The target is the bacterial addiction module toxin RelE.

Target sequence: MASRQPFGLVYDPEVKAHLRAIERKYHSLIRATIEEQLRFEPEKETRNRKPLQRPLALEATWELRCGPDNRFRVLYAVSHARREVQVLAVGIKERDRLRVGREEIKL

Starting nanobody, numbered sequentially along the chain: EVQLVESGGGLVQPGGSLRLSCAASGFYFSLAAMSWVRQAPGKGLEWVATISGSSSDIDYVDSVQGRFTISRDNAKKSLYLQMNSLRAEDTAVYYCARVGNIFSRRDPWSMKRGQGTLVTVSS

Modelled complex:
Amino acid sequence: MASRQPFGLVYDPEVKAHLRAIERKYHSLIRATIEEQLRFEPEKETRNRKPLQRPLALEATWELRCGPDNRFRVLYAVSHARREVQVLAVGIKERDRLRVGREEIKL
Amino acid sequence: EVQLVESGGGLVQPGGSLRLSCAASGFYFSLAAMSWVRQAPGKGLEWVATISGSSSDIDYVDSVQGRFTISRDNAKKSLYLQMNSLRAEDTAVYYCARVGNIFSRRDPWSMKRGQGTLVTVSS
Repeated sequence: MASRQPFGLVYDPEVKAHLRAIERKYHSLIRATIEEQLRFEPEKETRNRKPLQRPLALEATWELRCGPDNRFRVLYAVSHARREVQVLAVGIKERDRLRVGREEIKL
Repeated sequence: EVQLVESGGGLVQPGGSLRLSCAASGFYFSLAAMSWVRQAPGKGLEWVATISGSSSDIDYVDSVQGRFTISRDNAKKSLYLQMNSLRAEDTAVYYCARVGNIFSRRDPWSMKRGQGTLVTVSS
């Protein structure tokens, strides 16, 4: 029986800019949730991991929901060839919109 | 539908300058890393430069470092390449390219590119 191997985590450099638009007190929570939930089975739908219905960032196919009122969204893609999760964007859900840094994306 | 349209190519003497432009549509431009790639006559694709969505991370192939400047205007959904001190070996079709993921920021075969604009550097 092959052992279950964790996925590596690779952050897009723009994520630092996205986090600046989010209050600093939530940064460690967001990072901890990414570490806890994306290293194993990142493409398994759960209460907090959902496939995206349409492209929001070019390669992102999944979102992770976290934080107070589940208002934060982590957009990510998975590379099976590299066995890595690419964290592409972090945003705040506001009604039918997602705010990523200075951009608003209609959901 | 993703569209990338390059312009600004032409004939220029060695040591001269050109500025290339690329108009982008069909995707959230400010969230995508963008690149310039080029193809010299009879050669394969060569990565030239990449710029992140907010312009906070910029990288160049060694042969153009210090001579070329990549930039973007997110409000206009436009990508630019300022090419200075041009040399004969810079002669190529230049393509505007959308980077698909951070694993491939220098791999021209993994990028969605436009139809290109020809730059000829000749006396």

All structures and effects on binding described here come from computation, and none has been measured.

Variant 1 changes the binder's S to R at position 52 in CDR2, with I to S at 102 and F to L at 103 in CDR3. It is expected to be a weaker binder than the starting design. Neither can be placed reliably on the target, so contacts cannot explain the difference. The start remains the baseline.

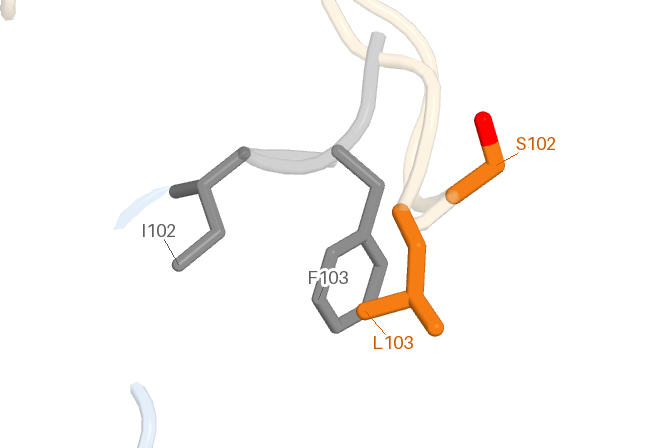
F to L at 103 and I to S at 102, with the old binder overlaid on the new pose, old side chains gray, new ones orange, and no target residue (otherwise blue) near enough to draw. Each close-up shows one of several predicted models, with close polar atoms joined by dashes; the description keeps to bonds found in a majority of the models.

Variant 2, S to G at position 30 in CDR1, is expected to be a much stronger binder. The nanobody now has a credible position on the target, although G30 only grazes target E103. So slight a contact hardly explains the gain; glycine may relieve crowding or allow a better loop conformation. This becomes the baseline.

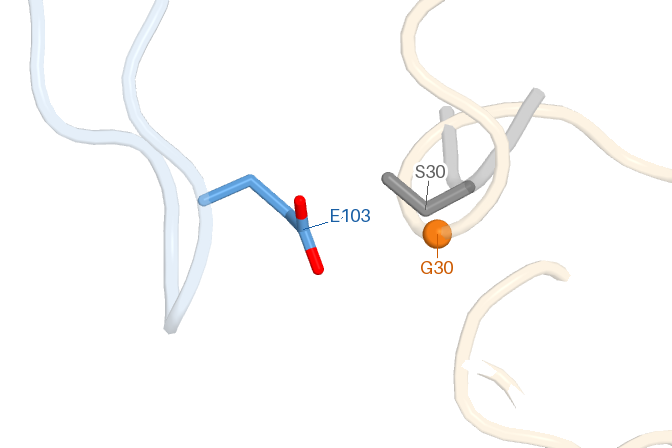
S to G at position 30, beside target E103.

Variant 3 pairs G to K at position 100 with I to F at 102, and the prediction is a stronger binder. G100 only brushes target L58 and E59, whereas K100 rests against E59, plausibly helped by their opposite charges. I102 lies against target V10, D12 and Q86, while F102 covers D12 and P13. Nearby, binder F103 trades target R82 for Y11 and L88, and binder R105 loses its salt bridge to target D12. Better nonpolar packing may outweigh that loss, but neither mutation can be credited alone. Both carry forward.

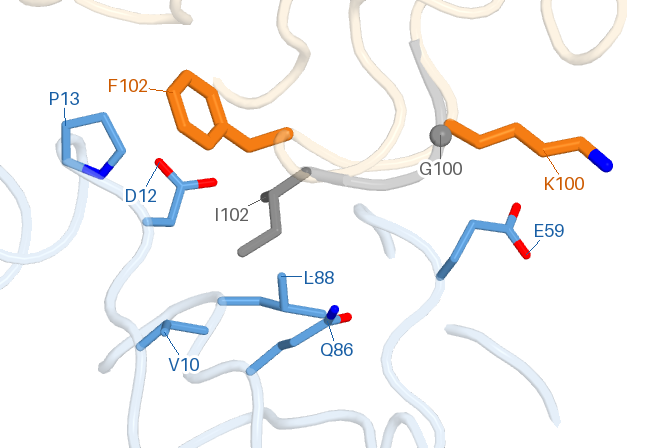
G to K at 100 and I to F at 102, with target V10, D12, P13, E59 and L88.

With N to I at position 101 in CDR3, variant 4 is expected to be a much weaker binder. N101 lightly contacts target L58, E59, Q86 and L88; isoleucine retains only E59 and Q86. These faint contacts leave the large drop unexplained, though a branched, nonpolar side chain might distort the loop. N101 stays.

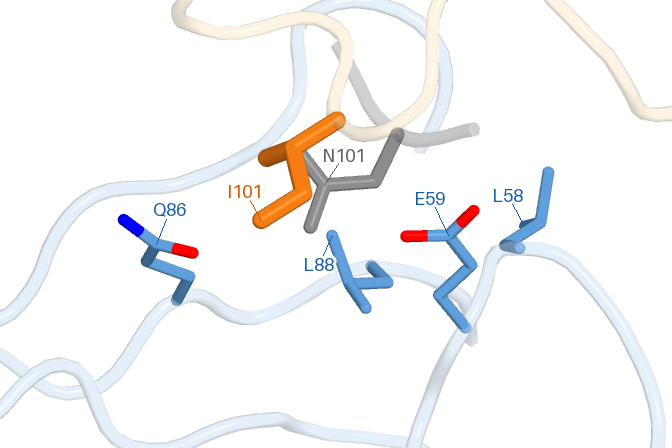
N to I at position 101, with target L58, E59, Q86 and L88.

Variant 5 combines Y to I at position 28 in CDR1 with S to N at 56 and D to Y at 57 in CDR2. A stronger binder is expected. Position 28 gives up a hydrogen bond to the backbone of target K106 and now packs against E103 as well as I105. N56 keeps serine's hydrogen bond to target E14 and also bonds to the P13 backbone. Y57 sits on target P13 as aspartate does, but its ring may suit proline better, and it removes a negative charge near an acidic patch. The contributions cannot be separated, and all three mutations enter the baseline.

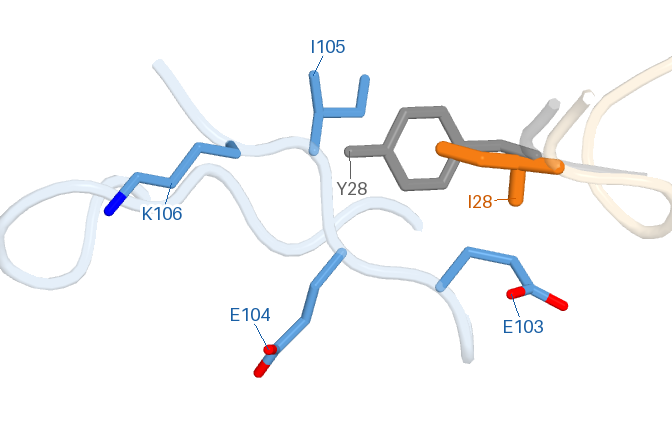
Y to I at position 28, with target E103, E104, I105 and K106.

Variant 6, G to K at position 30, is predicted to be a far weaker binder. Lysine presses against target E103, which glycine hardly reaches. In CDR2, N56 loses its hydrogen bond to target E14 while the G53 backbone gains one. Despite the complementary charge, a side chain here may disturb how the loops sit. G30 is retained.

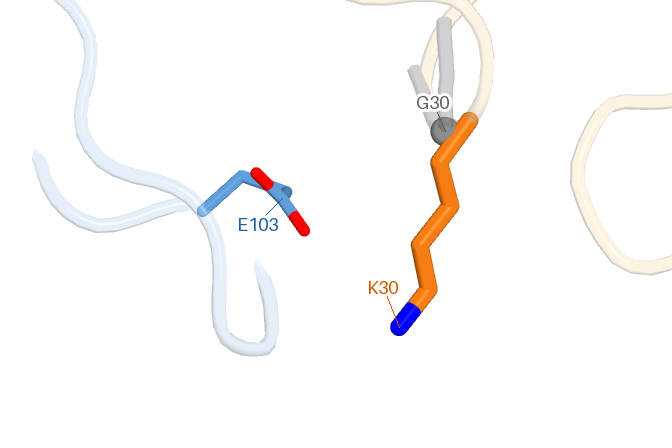
G to K at position 30, beside target E103.

Variant 7 changes N to S at position 56, K to G at 100 and F to G at 102. It is expected to be a much weaker binder and is set aside. In the baseline these residues engage target D12, P13, E14 and E59; the variant has no dependable placement. The glycines probably strip packing from CDR3 and loosen it, though no mutation is isolated.

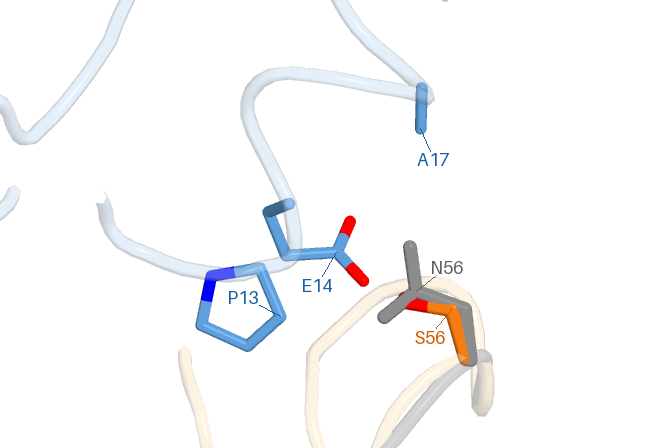
N to S at position 56, overlaid on the baseline pose with target P13, E14 and A17.

For variant 8, G to N at position 53 and S to K at 54, the expectation is a far weaker binder. Baseline G53 skims target E14, and S54 hydrogen bonds to it through both backbone and side chain. The variant's binding geometry is uncertain, but larger residues may crowd this CDR2 turn. The baseline stands.

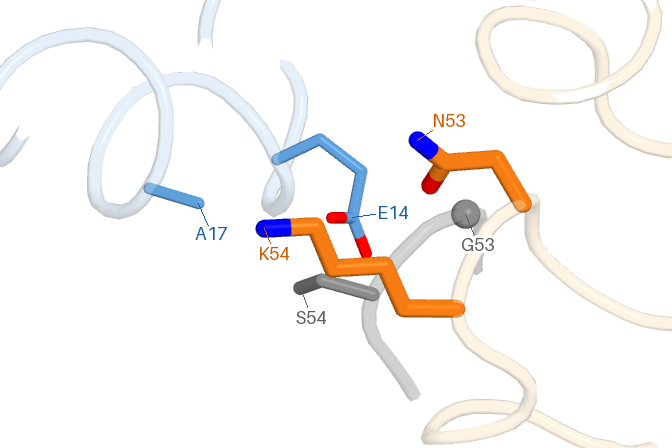
G to N at 53 and S to K at 54, with target E14 and A17.

Variant 9 introduces K to E at position 100 and N to D at 101, and is expected to be a much weaker binder. The original residues lie against target E59 and L88 respectively, and no trustworthy complex emerges without them. Repulsion from E59 and the cost of burying charge beside leucine are plausible causes. Neither mutation is kept.

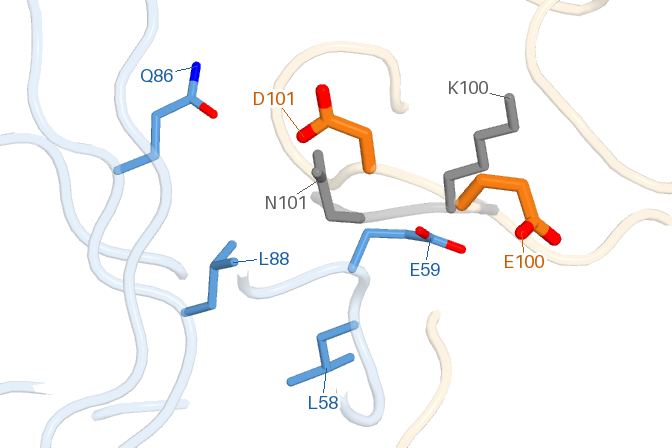
K to E at 100 and N to D at 101, overlaid on the baseline pose with target L58, E59, Q86 and L88.

Variant 10, S to G at position 54, is expected to bind about as well as the baseline. The side-chain hydrogen bond to target E14 disappears, but the backbone bond persists. The backbones of binder S55 and N56 now also bond to E14, while N56 releases the target P13 backbone. The hydroxyl seems dispensable when backbone groups can compensate. With no clear gain, S54 stays.

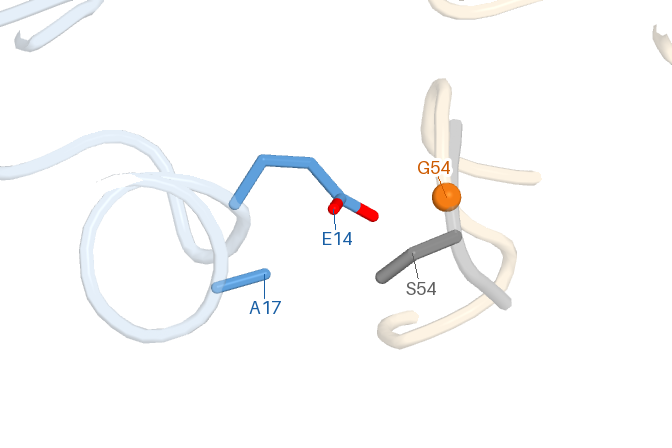
S to G at position 54, with target E14 and A17.

Variant 11 carries S to G at position 52, K to I at 100 and F to M at 103. A much weaker binder is predicted. Binder positions 52 and 56 lose their side-chain hydrogen bonds to target E14, although the N56 and Y57 backbones gain bonds to it. I100 still meets target E59, without a complementary charge. F103 packs across target V10, Y11, D12, Q86 and L88, whereas methionine only skims V10, R82, E84 and Q86. Any of these changes could contribute, and all are dropped.

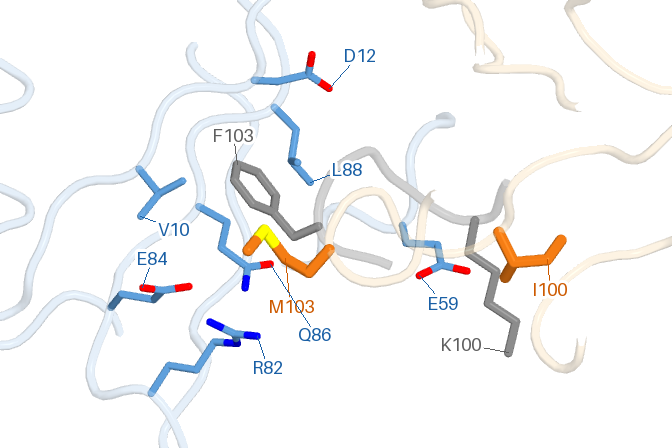
F to M at 103 and K to I at 100, with target V10, D12, E59, R82, Q86 and L88.

Variant 12, with S to N at position 52, N to V at 56 and F to E at 103, is expected to be a far weaker binder. Its contacts cannot be assigned reliably. Valine cannot reproduce the side-chain hydrogen bonds of N56 to target P13 and E14, and glutamate probably suits the surface around target V10 and L88 poorly. The baseline is unchanged.

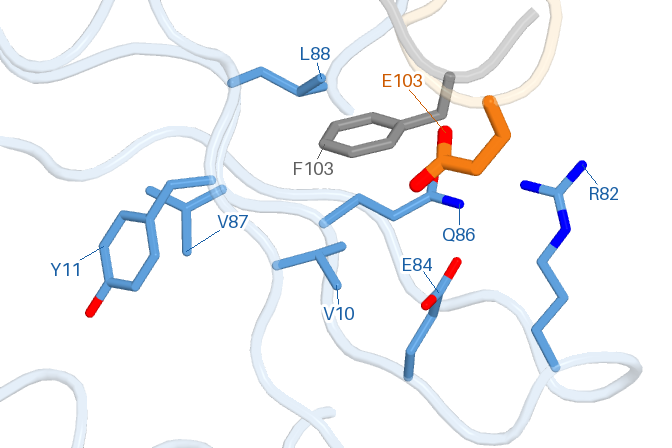
F to E at position 103, overlaid on the baseline pose with target V10, Y11, R82, E84, Q86 and L88.

Variant 13 changes G to M at position 30, G to D at 53 and S to T at 54. The prediction is a much weaker binder, with no well-defined placement. Methionine adds bulk where glycine sits near target E103, aspartate may repel target E14, and threonine may crowd the turn that holds E14. Their shares are unknown, and none is kept.

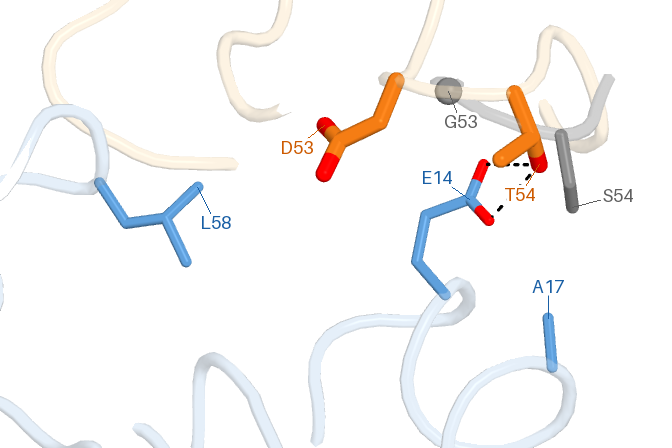
G to D at 53 and S to T at 54, with target E14, A17 and L58.

Variant 14, F to V at position 103, is expected to be a weaker binder. Valine packs against target R82 and Q86, giving up the ring's contacts with V10, Y11, D12 and L88. Binder N101 also loses its packing against L88, while binder I28 picks up target A57. Hydrophobicity alone appears insufficient without the ring's breadth, and F103 remains.

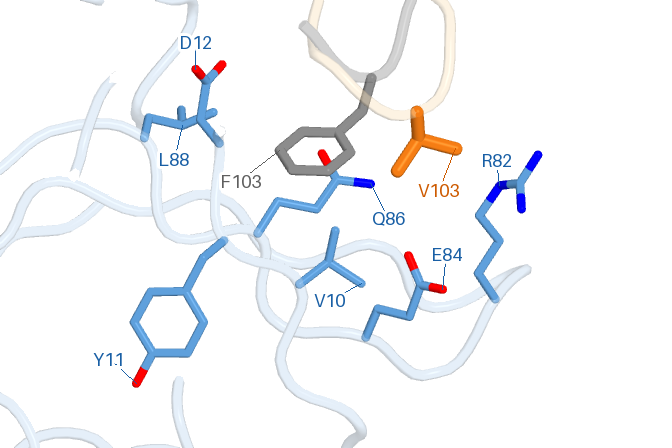
F to V at position 103, with target V10, Y11, D12, R82, Q86 and L88.

In variant 15, S to D at position 54 and N to L at 56 are expected to give a much weaker binder. D54 keeps the backbone hydrogen bond to target E14 but brings a like charge close to it. L56 loses asparagine's bonds to target P13 and E14 and merely brushes R20. Binder S52 also loses its bond to E14, while the G53 backbone gains one. Repulsion and lost hydrogen bonds may both matter. The baseline holds.

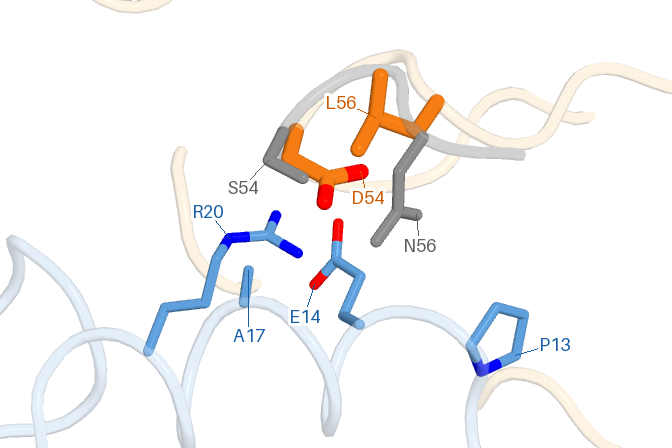
S to D at 54 and N to L at 56, with target P13, E14, A17 and R20.

Variant 16 combines I to V at position 28, L to Y at 31 and N to Y at 56, and is expected to be a far weaker binder. Baseline I28 and L31 both rest on target E103 and I105, with L31 also reaching V100. The variant cannot be positioned with confidence. The tyrosines may be too bulky for that patch and for the turn around target E14, but the cause is unresolved. These mutations are discarded.

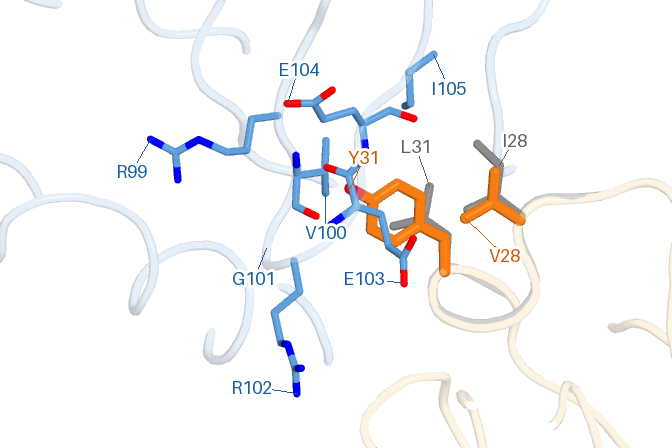
I to V at 28 and L to Y at 31, overlaid on the baseline pose with target V100, E103 and I105.

The best design overall is variant 5, which differs from the start by I28, G30, N56, Y57, K100 and F102. It is expected to be a much stronger binder than the start, and its interface is modelled with confidence.

Final sequence: EVQLVESGGGLVQPGGSLRLSCAASGFIFGLAAMSWVRQAPGKGLEWVATISGSSNYIDYVDSVQGRFTISRDNAKKSLYLQMNSLRAEDTAVYYCARVKNFFSRRDPWSMKRGQGTLVTVSS

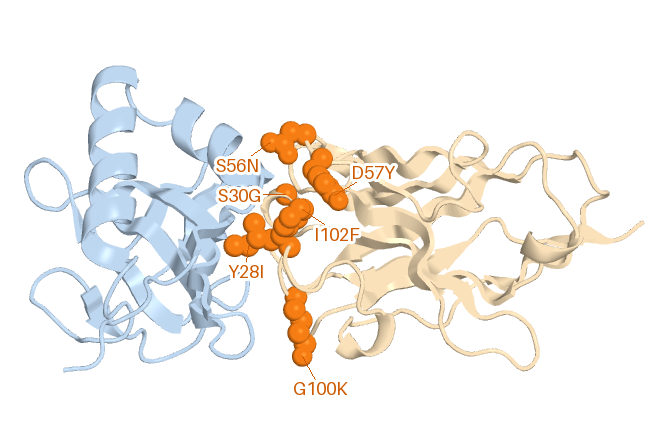
The final complex, with the target pale blue, the binder pale orange and side chains that differ from the start as orange spheres.

The predictions favor a binder that engages RelE through all three CDRs. In CDR1, they favor glycine at 30, the clearest single gain, flanked by aliphatic I28 and L31 against the target's V100, E103 and I105 patch. In CDR2, they favor a compact, polar turn in which S52, S54 and N56 hydrogen bond to target E14, with glycine tolerated at 54 and Y57 lying on target P13. In CDR3, they favor lysine at 100 beside target E59, asparagine at 101 against L88, and aromatic rings at 102 and 103, the first over target D12 and P13 and the second spanning V10, Y11, D12, Q86 and L88.

Single mutations argue against lysine at binder position 30, isoleucine at 101 and a small side chain such as valine at 103. Less certainly, because the mutations come in groups, the predictions also favor avoiding bulky or nonpolar replacements at 52 to 56 and keeping acidic side chains away from target E14 and E59.